# Substitutions in a minibinder against GrpE

The target is Protein GrpE: MSEQTQQQNSEEAVENVEAVETVETVGNADGVQEQAAAEPAYEDLQARIAELEAQLKDEQLRALANEQNLRRRHQQEIADTHKFAGQKFAVEMLPVKDYLEMALLDQSGNFDALKMGVQMTLNELQKAFDATQIKEINPKAGDKLDPNIHQAMQAVASEQEPNTVVGVMKKGYTLSDRVLRPAMVTVAQKEA

The starting binder, 81 residues long, is: SSSDSERARAFEFMLKMGKLMLEHAAEKALREGGLSQDDFDRARRDAMDELREVMGDEFTDEFRRAFDSELDEVEREFFGQ

Predicted starting complex, target first:
């Protein structure tokens, strides 16, 4: 890249302050003192101010336009996210529905075969949960009660330490880190 | 007897369920970037293993052979033999 590419914005009154610097008013030996330079210097400074004001206005308009473009893009991205938020889960549930429909068409009259089909359907549903970050809350007997993910429905007399889980009445679930439904549990209390 | 008829219908039902399982796995692979022979072979083994586990003693050699034949047909459908 040649550094001497002084592509003069030649027509411009861009010869503002620099034009002042080029005042070679040295008459004989081209002394640097030039009254014509002084007058051009004033007009050059006025032209430079006008140019800088125009540049500032242009930059302000560009900044505004860029902000508006970003806001519009963000609004579209949010709208798309809302519109398709459930798509992955819905796609994963299609096999589950197909299995259930096939099970209902079963004409075998065989309870064990139907139960096997239900088990396959449940396995597929679990795969769909795994694929979409839905996790089960299923505490074991003896686990400490955690009010963030458990809901104590009953207290029962038990040898376990108070406020520990005795049993699970209904499993809970999370989606990523959010609780969709807490596990509904029975908790130990002191024996009377 | 009606018990033999029930077993024949149950046998066919389990073949249809297993076939559908492999078809869904293959279709999912196609949507996610394509279905290689290795992907299909893995899905086929997974379907075989699941049916074996779910069916237990009902997963006879007769069933396994019939199921293999159904899955060969699915393979032909996806790879165009």
């Amino acid at each position: 890249m040649s550094e001497q590419t002084q592509q003069q914005n030649s027509e411009e009154a861009v010869e503002n302050v620099e034009a002042v610097e080029t005042v070679e008013t040295v008459g004989n030996a081209d002394g640097v003192q030039e009254q014509a330079a002084a007058e051009p210097a004033y007009e050059d400074l006025q032209a430079r101010i006008a140019e800088l004001e125009a540049q500032l206005k242009d930059e302000q308009l560009r900044a505004l336009a860029n902000e508006q473009n970003l806001r519009r893009r963000h609004q579209q991205e949010i709208a798309d996210t809302h519109k398709f938020a459930g798509q992955k889960f819905a796609v994963e549930m299609l096999p589950v529905k197909d299995y259930l429909e096939m099970a209902l068409l079963d004409q075998s009259g065989n309870f064990d075969a139907l139960k096997m089909g239900v088990q396959m359907t449940l396995n597929e549903l679990q795969k769909a949960f795994d694929a979409t970050q839905i996790k089960e809350i299923n505490p074991k007997a003896g686990d400490k009660l955690d009010p963030n993910i458990h809901q104590a429905m009953q207290a029962v007399a038990s040898e376990q330490e108070p406020n520990t889980v005795v049993g699970v009445m209904k499993k809970g679930y999370t989606l990523s880190d959010r609780v969709l439904r807490p596990a509904m549990v029975t908790v130990a209390q002191k024996e009377a | 007897s009606s018990s033999d008829s029930e077993r024949a219908r149950a046998f066919e039902f389990m073949l249809k369920m297993g076939k559908l399982m492999l078809e869904h796995a293959a279709e999912k692979a196609l949507r996610e970037g394509g279905l290689s022979q290795d992907d299909f072979d893995r899905a086929r083994r997974d379907a075989m293993d699941e049916l074996r586990e779910v069916m237990g003693d009902e997963f006879t050699d007769e069933f396994r052979r019939a199921f293999d034949s159904e899955l060969d047909e699915v393979e032909r459908e996806f790879f165009g033999q």

All structures and binding outcomes described here are computed, not measured.

## Glu6Ala/Lys16Val/Leu20Ile/Met55Asn

The Glu6Ala/Lys16Val/Leu20Ile/Met55Asn mutant scores far below the starting design, which remains the parent sequence, the best so far and the basis for new substitutions. The mutant cannot be placed reliably on the target. In the parent, binder Lys16 and Leu20 lie against target Met102, Leu20 also meets target Asp98 and Tyr99, and binder Met55 covers target Met116. Binder Glu6 only grazes the target's Ser108–Asn110 loop. Beta-branched valine and isoleucine may fit the first helix poorly, and asparagine may spoil a nonpolar contact, but these effects cannot be separated.

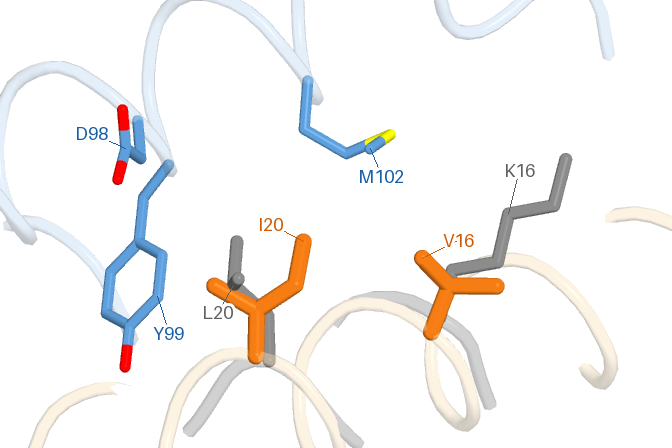
Leu20Ile and Lys16Val beside target Asp98, Tyr99 and Met102, with old side chains gray, new ones orange and target residues blue. These views use one predicted model apiece and draw its polar contacts as dashes; only those that persist from model to model count as bonds in the text.

## Arg9Gln/Glu50Gln

Arg9Gln/Glu50Gln scores about level with the parent sequence and is not kept. Binder Gln9 retains arginine's hydrogen bond to the backbone of target Ser108 but loses the one to Gln107, while binder Glu6 gains contact with Ser108. Binder Gln50 still hydrogen-bonds to target Asn123, though it loses the packing there and the salt bridge to target Lys127. Neither charge appears essential when a polar side chain takes its place.

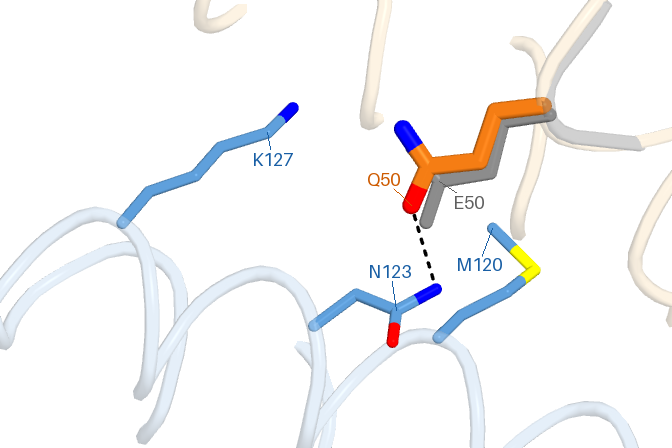
Glu50Gln with target Met120, Asn123 and Lys127.

## Ala10Asn/His24Phe/Glu50Gln/Met55Val

With Ala10Asn/His24Phe/Glu50Gln/Met55Val, the binder scores far below the parent sequence, which stands. No dependable binding mode emerges. Binder His24 normally rests against target Pro95, Asp98 and Tyr99 and hydrogen-bonds to Asp98, which a phenyl ring cannot do. Asn10 adds bulk beside target Asn110, and Val55 shortens the reach toward target Met116. Glu50Gln is tolerated in the previous mutant, so the other substitutions are likelier causes.

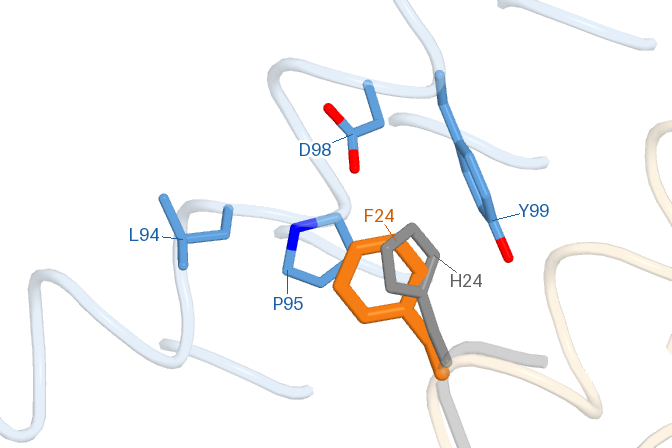
His24Phe with target Leu94, Pro95, Asp98 and Tyr99.

## Met21Leu/His24Asn

Met21Leu/His24Asn scores about the same as the parent sequence, so neither substitution is adopted. Binder Leu21 settles against target Tyr99 and Met120, which methionine only brushes, and gains a backbone hydrogen bond with Tyr99. Binder Asn24 keeps the contact with target Pro95 and the hydrogen bond to Asp98 but no longer reaches Tyr99. Binder Phe13 also loses target Met102. The gains and losses may cancel.

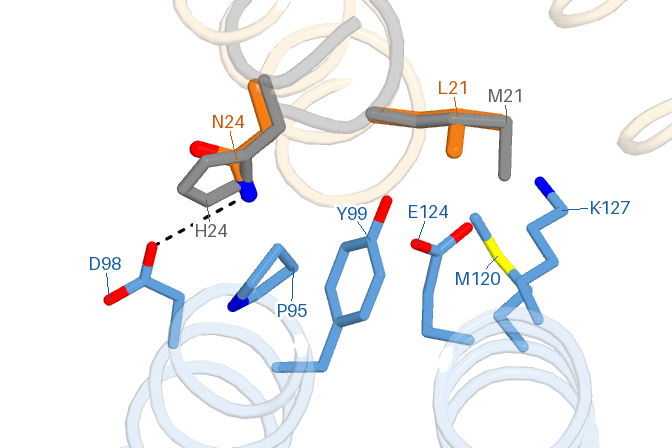
His24Asn and Met21Leu among target Pro95, Asp98, Tyr99, Met120, Glu124 and Lys127.

## Glu6Tyr/Leu20Ile/His24Glu/Val54Arg

The Glu6Tyr/Leu20Ile/His24Glu/Val54Arg mutant scores far below the parent sequence and is dropped. Its position on the target is uncertain, so only the old contacts offer clues. Binder Glu24 would put a negative charge beside target Asp98. Binder Arg54 would force a long, charged side chain where valine nestles among target Met116, Gln119 and Met120. Either could be damaging, as could the bulkier Tyr6 or the recurring Leu20Ile.

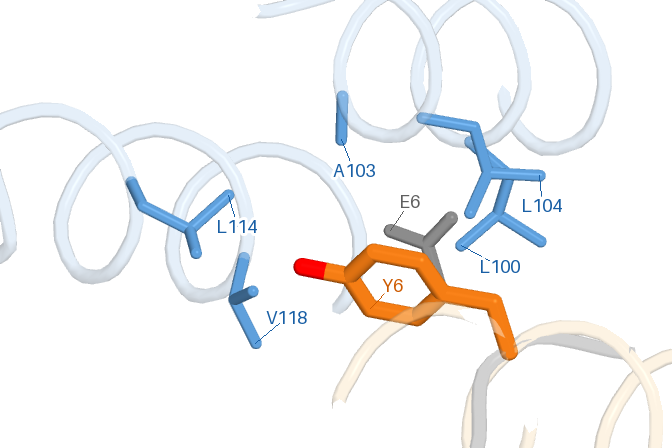
Glu6Tyr, with the old binder overlaid on the new pose, near target Leu100, Ala103, Leu104, Leu114 and Val118.

## His24Asn/Ala66Glu

His24Asn/Ala66Glu scores on a par with the parent sequence, which is retained. Binder Asn24 again touches target Pro95 and hydrogen-bonds to Asp98, suggesting that a small neutral donor can stand in for histidine. Binder Met21 gains contact with target Tyr99, while binder Glu50 loses its salt bridge to target Lys127. Position 66, in the binder's third helix, has no lasting target contact with either side chain.

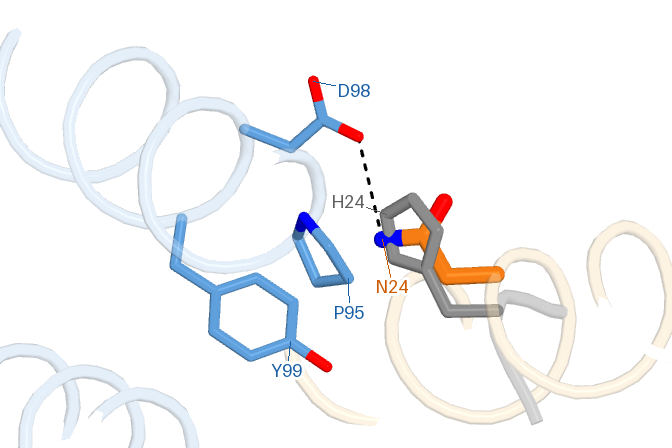
His24Asn beside target Pro95, Asp98 and Tyr99.

## Met14Val/His24Asn/Ala66Glu/Phe79Ile

Met14Val/His24Asn/Ala66Glu/Phe79Ile roughly ties with the parent sequence and is not carried forward. Binder Met14 leans on target Met116, whereas the shorter valine only skims it and Ala113. Binder Asn24 preserves the hydrogen bond to target Asp98, binder Phe13 loses target Gly117, and positions 66 and 79 stay off the interface. Full methionine packing at position 14 seems dispensable here.

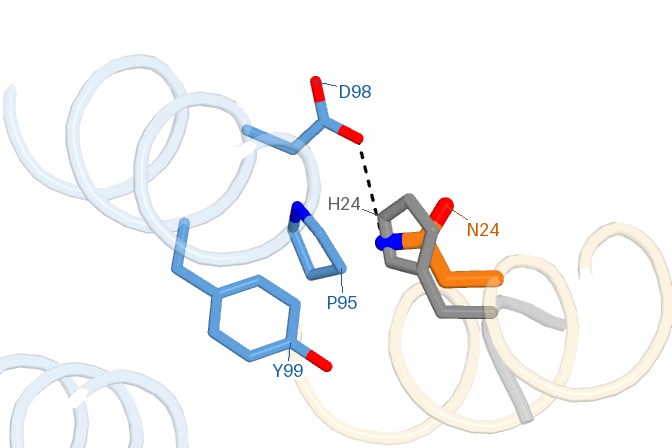
His24Asn with target Pro95, Asp98 and Tyr99.

## Arg9Gly/Met21Ala

Arg9Gly/Met21Ala scores above the parent sequence and replaces it. Binder Gly9 gives up arginine's hydrogen bonds to the backbone of target Gln107 and Ser108, leaving faint contact with Asp106 and Ser108. Binder Ala21 trades methionine's marginal contacts for a backbone hydrogen bond with target Tyr99. Smaller side chains may let the first helix seat more comfortably, but the contacts do not clearly explain the gain, and neither substitution is tested alone.

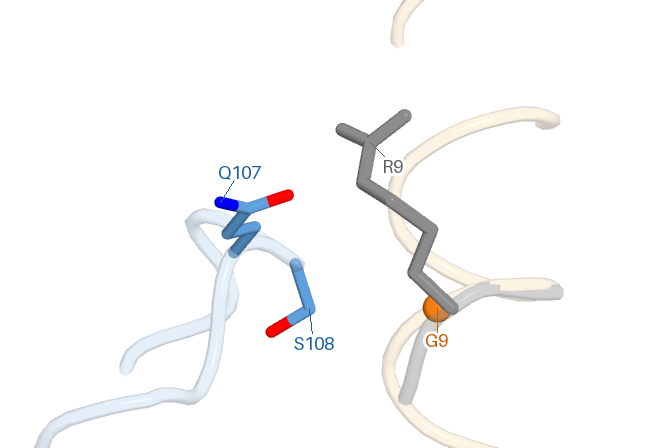
Arg9Gly next to target Gln107 and Ser108.

## Ala10Ser/Met14Pro/Ala21Met/Lys28Arg

Against the new parent sequence, Ala10Ser/Met14Pro/Ala21Met/Lys28Arg scores below and is set aside. Binder Arg28 forms salt bridges with target Glu92 and Glu124, and the restored Met21 lies against target Tyr99 and Met120. However, binder Ser10 loses target Asn110, and binder Glu6, Met17 and Leu20 lose target Gly109, Gly117 and Asp98, respectively. Binder Pro14 still meets target Met116, but proline lacks the backbone hydrogen that a helix uses for bonding. A distorted first helix could explain these scattered losses.

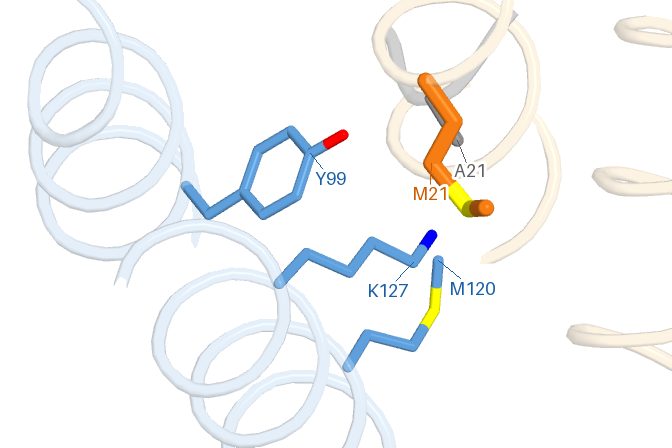
Ala21Met with target Tyr99, Met120 and Lys127.

## Ser2Leu/His24Arg

Ser2Leu/His24Arg scores below the parent sequence, which stays in place. Binder Arg24 makes a salt bridge with target Asp98 and keeps Pro95, but loses histidine's close fit against Asp98 and Tyr99. Binder Phe13 and Lys16 both lose target Met102, while Leu2 only brushes target Asn110. The long arginine may shift the helix enough to outweigh the favorable charge pair.

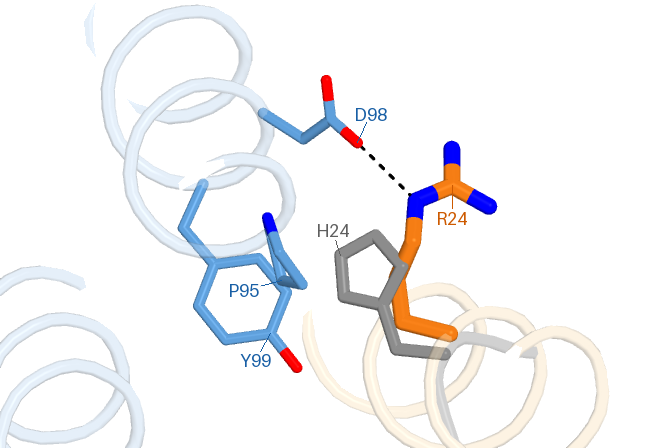
His24Arg beside target Pro95, Asp98 and Tyr99.

## His24Phe/Arg31Leu/Glu50His/Leu51Tyr

The mutant carrying His24Phe/Arg31Leu/Glu50His/Leu51Tyr scores far below the parent sequence and is discarded. As with the earlier Phe24 mutant, no trustworthy complex is predicted, consistent with a need for the hydrogen bond to target Asp98. Other causes are possible: tyrosine may crowd target Met120 where binder Leu51 fits, and the remaining substitutions replace binder Arg31 against target Val91 and binder Glu50 at its hydrogen bond to target Asn123.

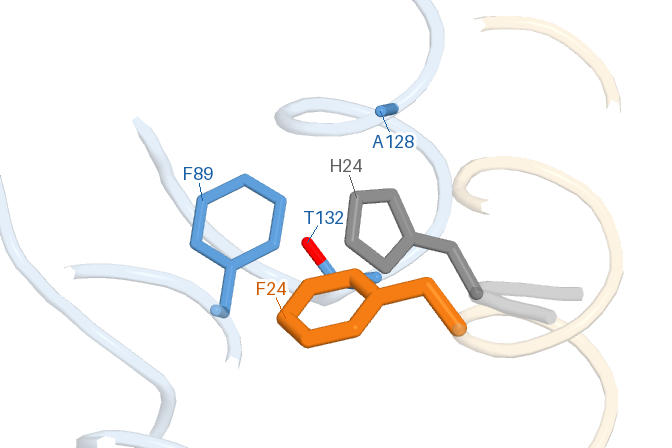
His24Phe, with the old binder overlaid on the new pose, near target Phe89, Ala128 and Thr132.

## Ala10Gly/Leu30Arg/Asp41Asn

Scoring above the parent sequence, Ala10Gly/Leu30Arg/Asp41Asn is carried forward. Binder Gly10 has only light contact with target Ser108, Asn110 and Ala113, where alanine presses on Asn110. Its neighbors gain: binder Glu6 makes a backbone hydrogen bond with target Asn110, Phe13 reaches target Leu114, and Met14 meets target Ala113. Removing a methyl group may let the helix approach the target loop. Binder Arg30 and Asn41 make no persistent target contact, though they raise the net charge and could help indirectly against this acidic protein.

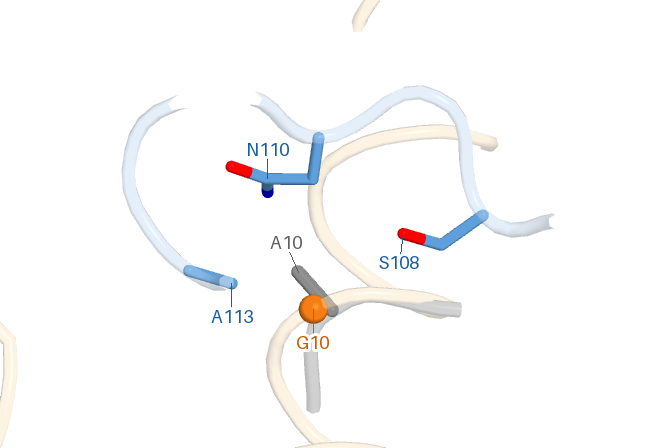
Ala10Gly with target Ser108, Asn110 and Ala113.

## Ser2Pro/Glu6Gln/Lys16Arg/Asp61Pro

Ser2Pro/Glu6Gln/Lys16Arg/Asp61Pro scores slightly above the parent sequence and becomes the new parent. Binder Gln6 keeps glutamate's contacts, fits against target Asn110 and adds a hydrogen bond to the backbone of target Gly109. Its amide can donate to a carbonyl, unlike a carboxylate, which may contribute to the small gain. Binder Arg16 lies on target Met102 as lysine does, Pro2 grazes target Asn110, and Pro61 stays off the interface. Binder Phe13 loses target Leu114.

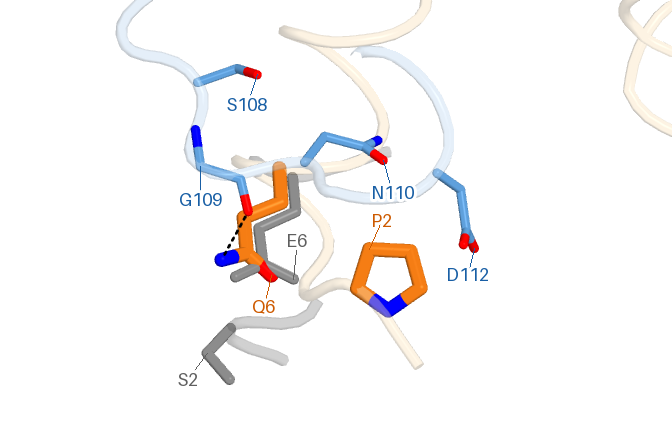
Glu6Gln and Ser2Pro near target Ser108, Gly109, Asn110 and Asp112.

## Arg7Lys/Met17Phe/Pro61Asp/Ala66Lys

With Arg7Lys/Met17Phe/Pro61Asp/Ala66Lys, the binder scores slightly below the parent sequence, and the substitutions are not kept. Binder Phe17 retains methionine's contacts with target Tyr99, Met102, Gly117 and Met120 and adds Ala103. Neighboring binder Phe13 exchanges target Met102 for Leu114, so the rigid new ring may nudge it aside. Binder position 7 remains marginal, and 61 and 66 make no lasting contact, though indirect effects cannot be excluded.

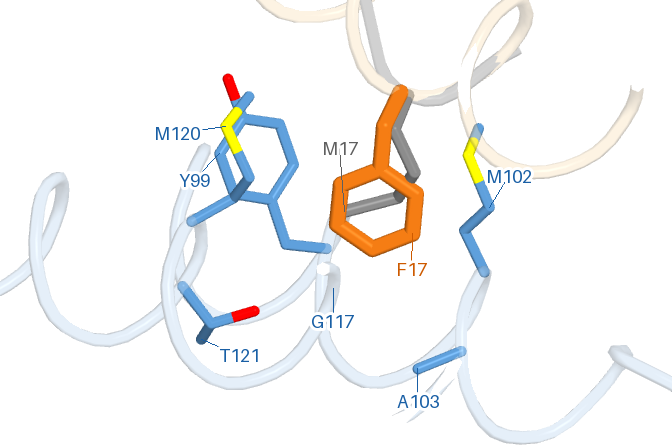
Met17Phe among target Tyr99, Met102, Ala103, Gly117, Met120 and Thr121.

## The resulting design

The best design combines Ser2Pro/Glu6Gln/Arg9Gly/Ala10Gly/Lys16Arg/Met21Ala/Leu30Arg/Asp41Asn/Asp61Pro. It scores far above the starting design, and its interface is predicted with moderate confidence.

Its sequence is: SPSDSQRAGGFEFMLRMGKLALEHAAEKARREGGLSQDDFNRARRDAMDELREVMGDEFTPEFRRAFDSELDEVEREFFGQ

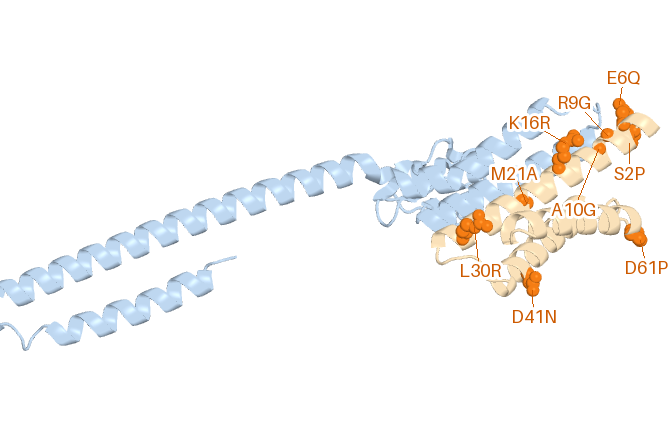
The whole final complex, with the target pale blue, the binder pale orange and side chains that differ from the start as orange spheres.

## What the predictions favor

The predictions favor keeping a nonpolar face over the target's methionine-rich helices. Binder Phe13, Met17 and Leu20 cover the patch around target Tyr99, Met102 and Gly117, while binder Met14, Leu51, Val54 and Met55 cover target Met116 and Met120. Binder position 24 is best served by a compact hydrogen-bond donor, histidine or asparagine, facing target Asp98.

Beside the target's Ser108–Asn110 loop, the favored designs have glycine at binder positions 9 and 10 and glutamine at 6, with alanine farther along at 21. Binder position 50 accepts glutamate or glutamine opposite target Asn123, and added salt bridges do not ensure better predicted binding.

The predictions argue against phenylalanine, glutamate or arginine at binder position 24, proline at 14, beta-branching at 16 and 20, and bulky, polar or shortened replacements in the cluster of 51, 54 and 55. All of these preferences are inferred from substitutions made in groups.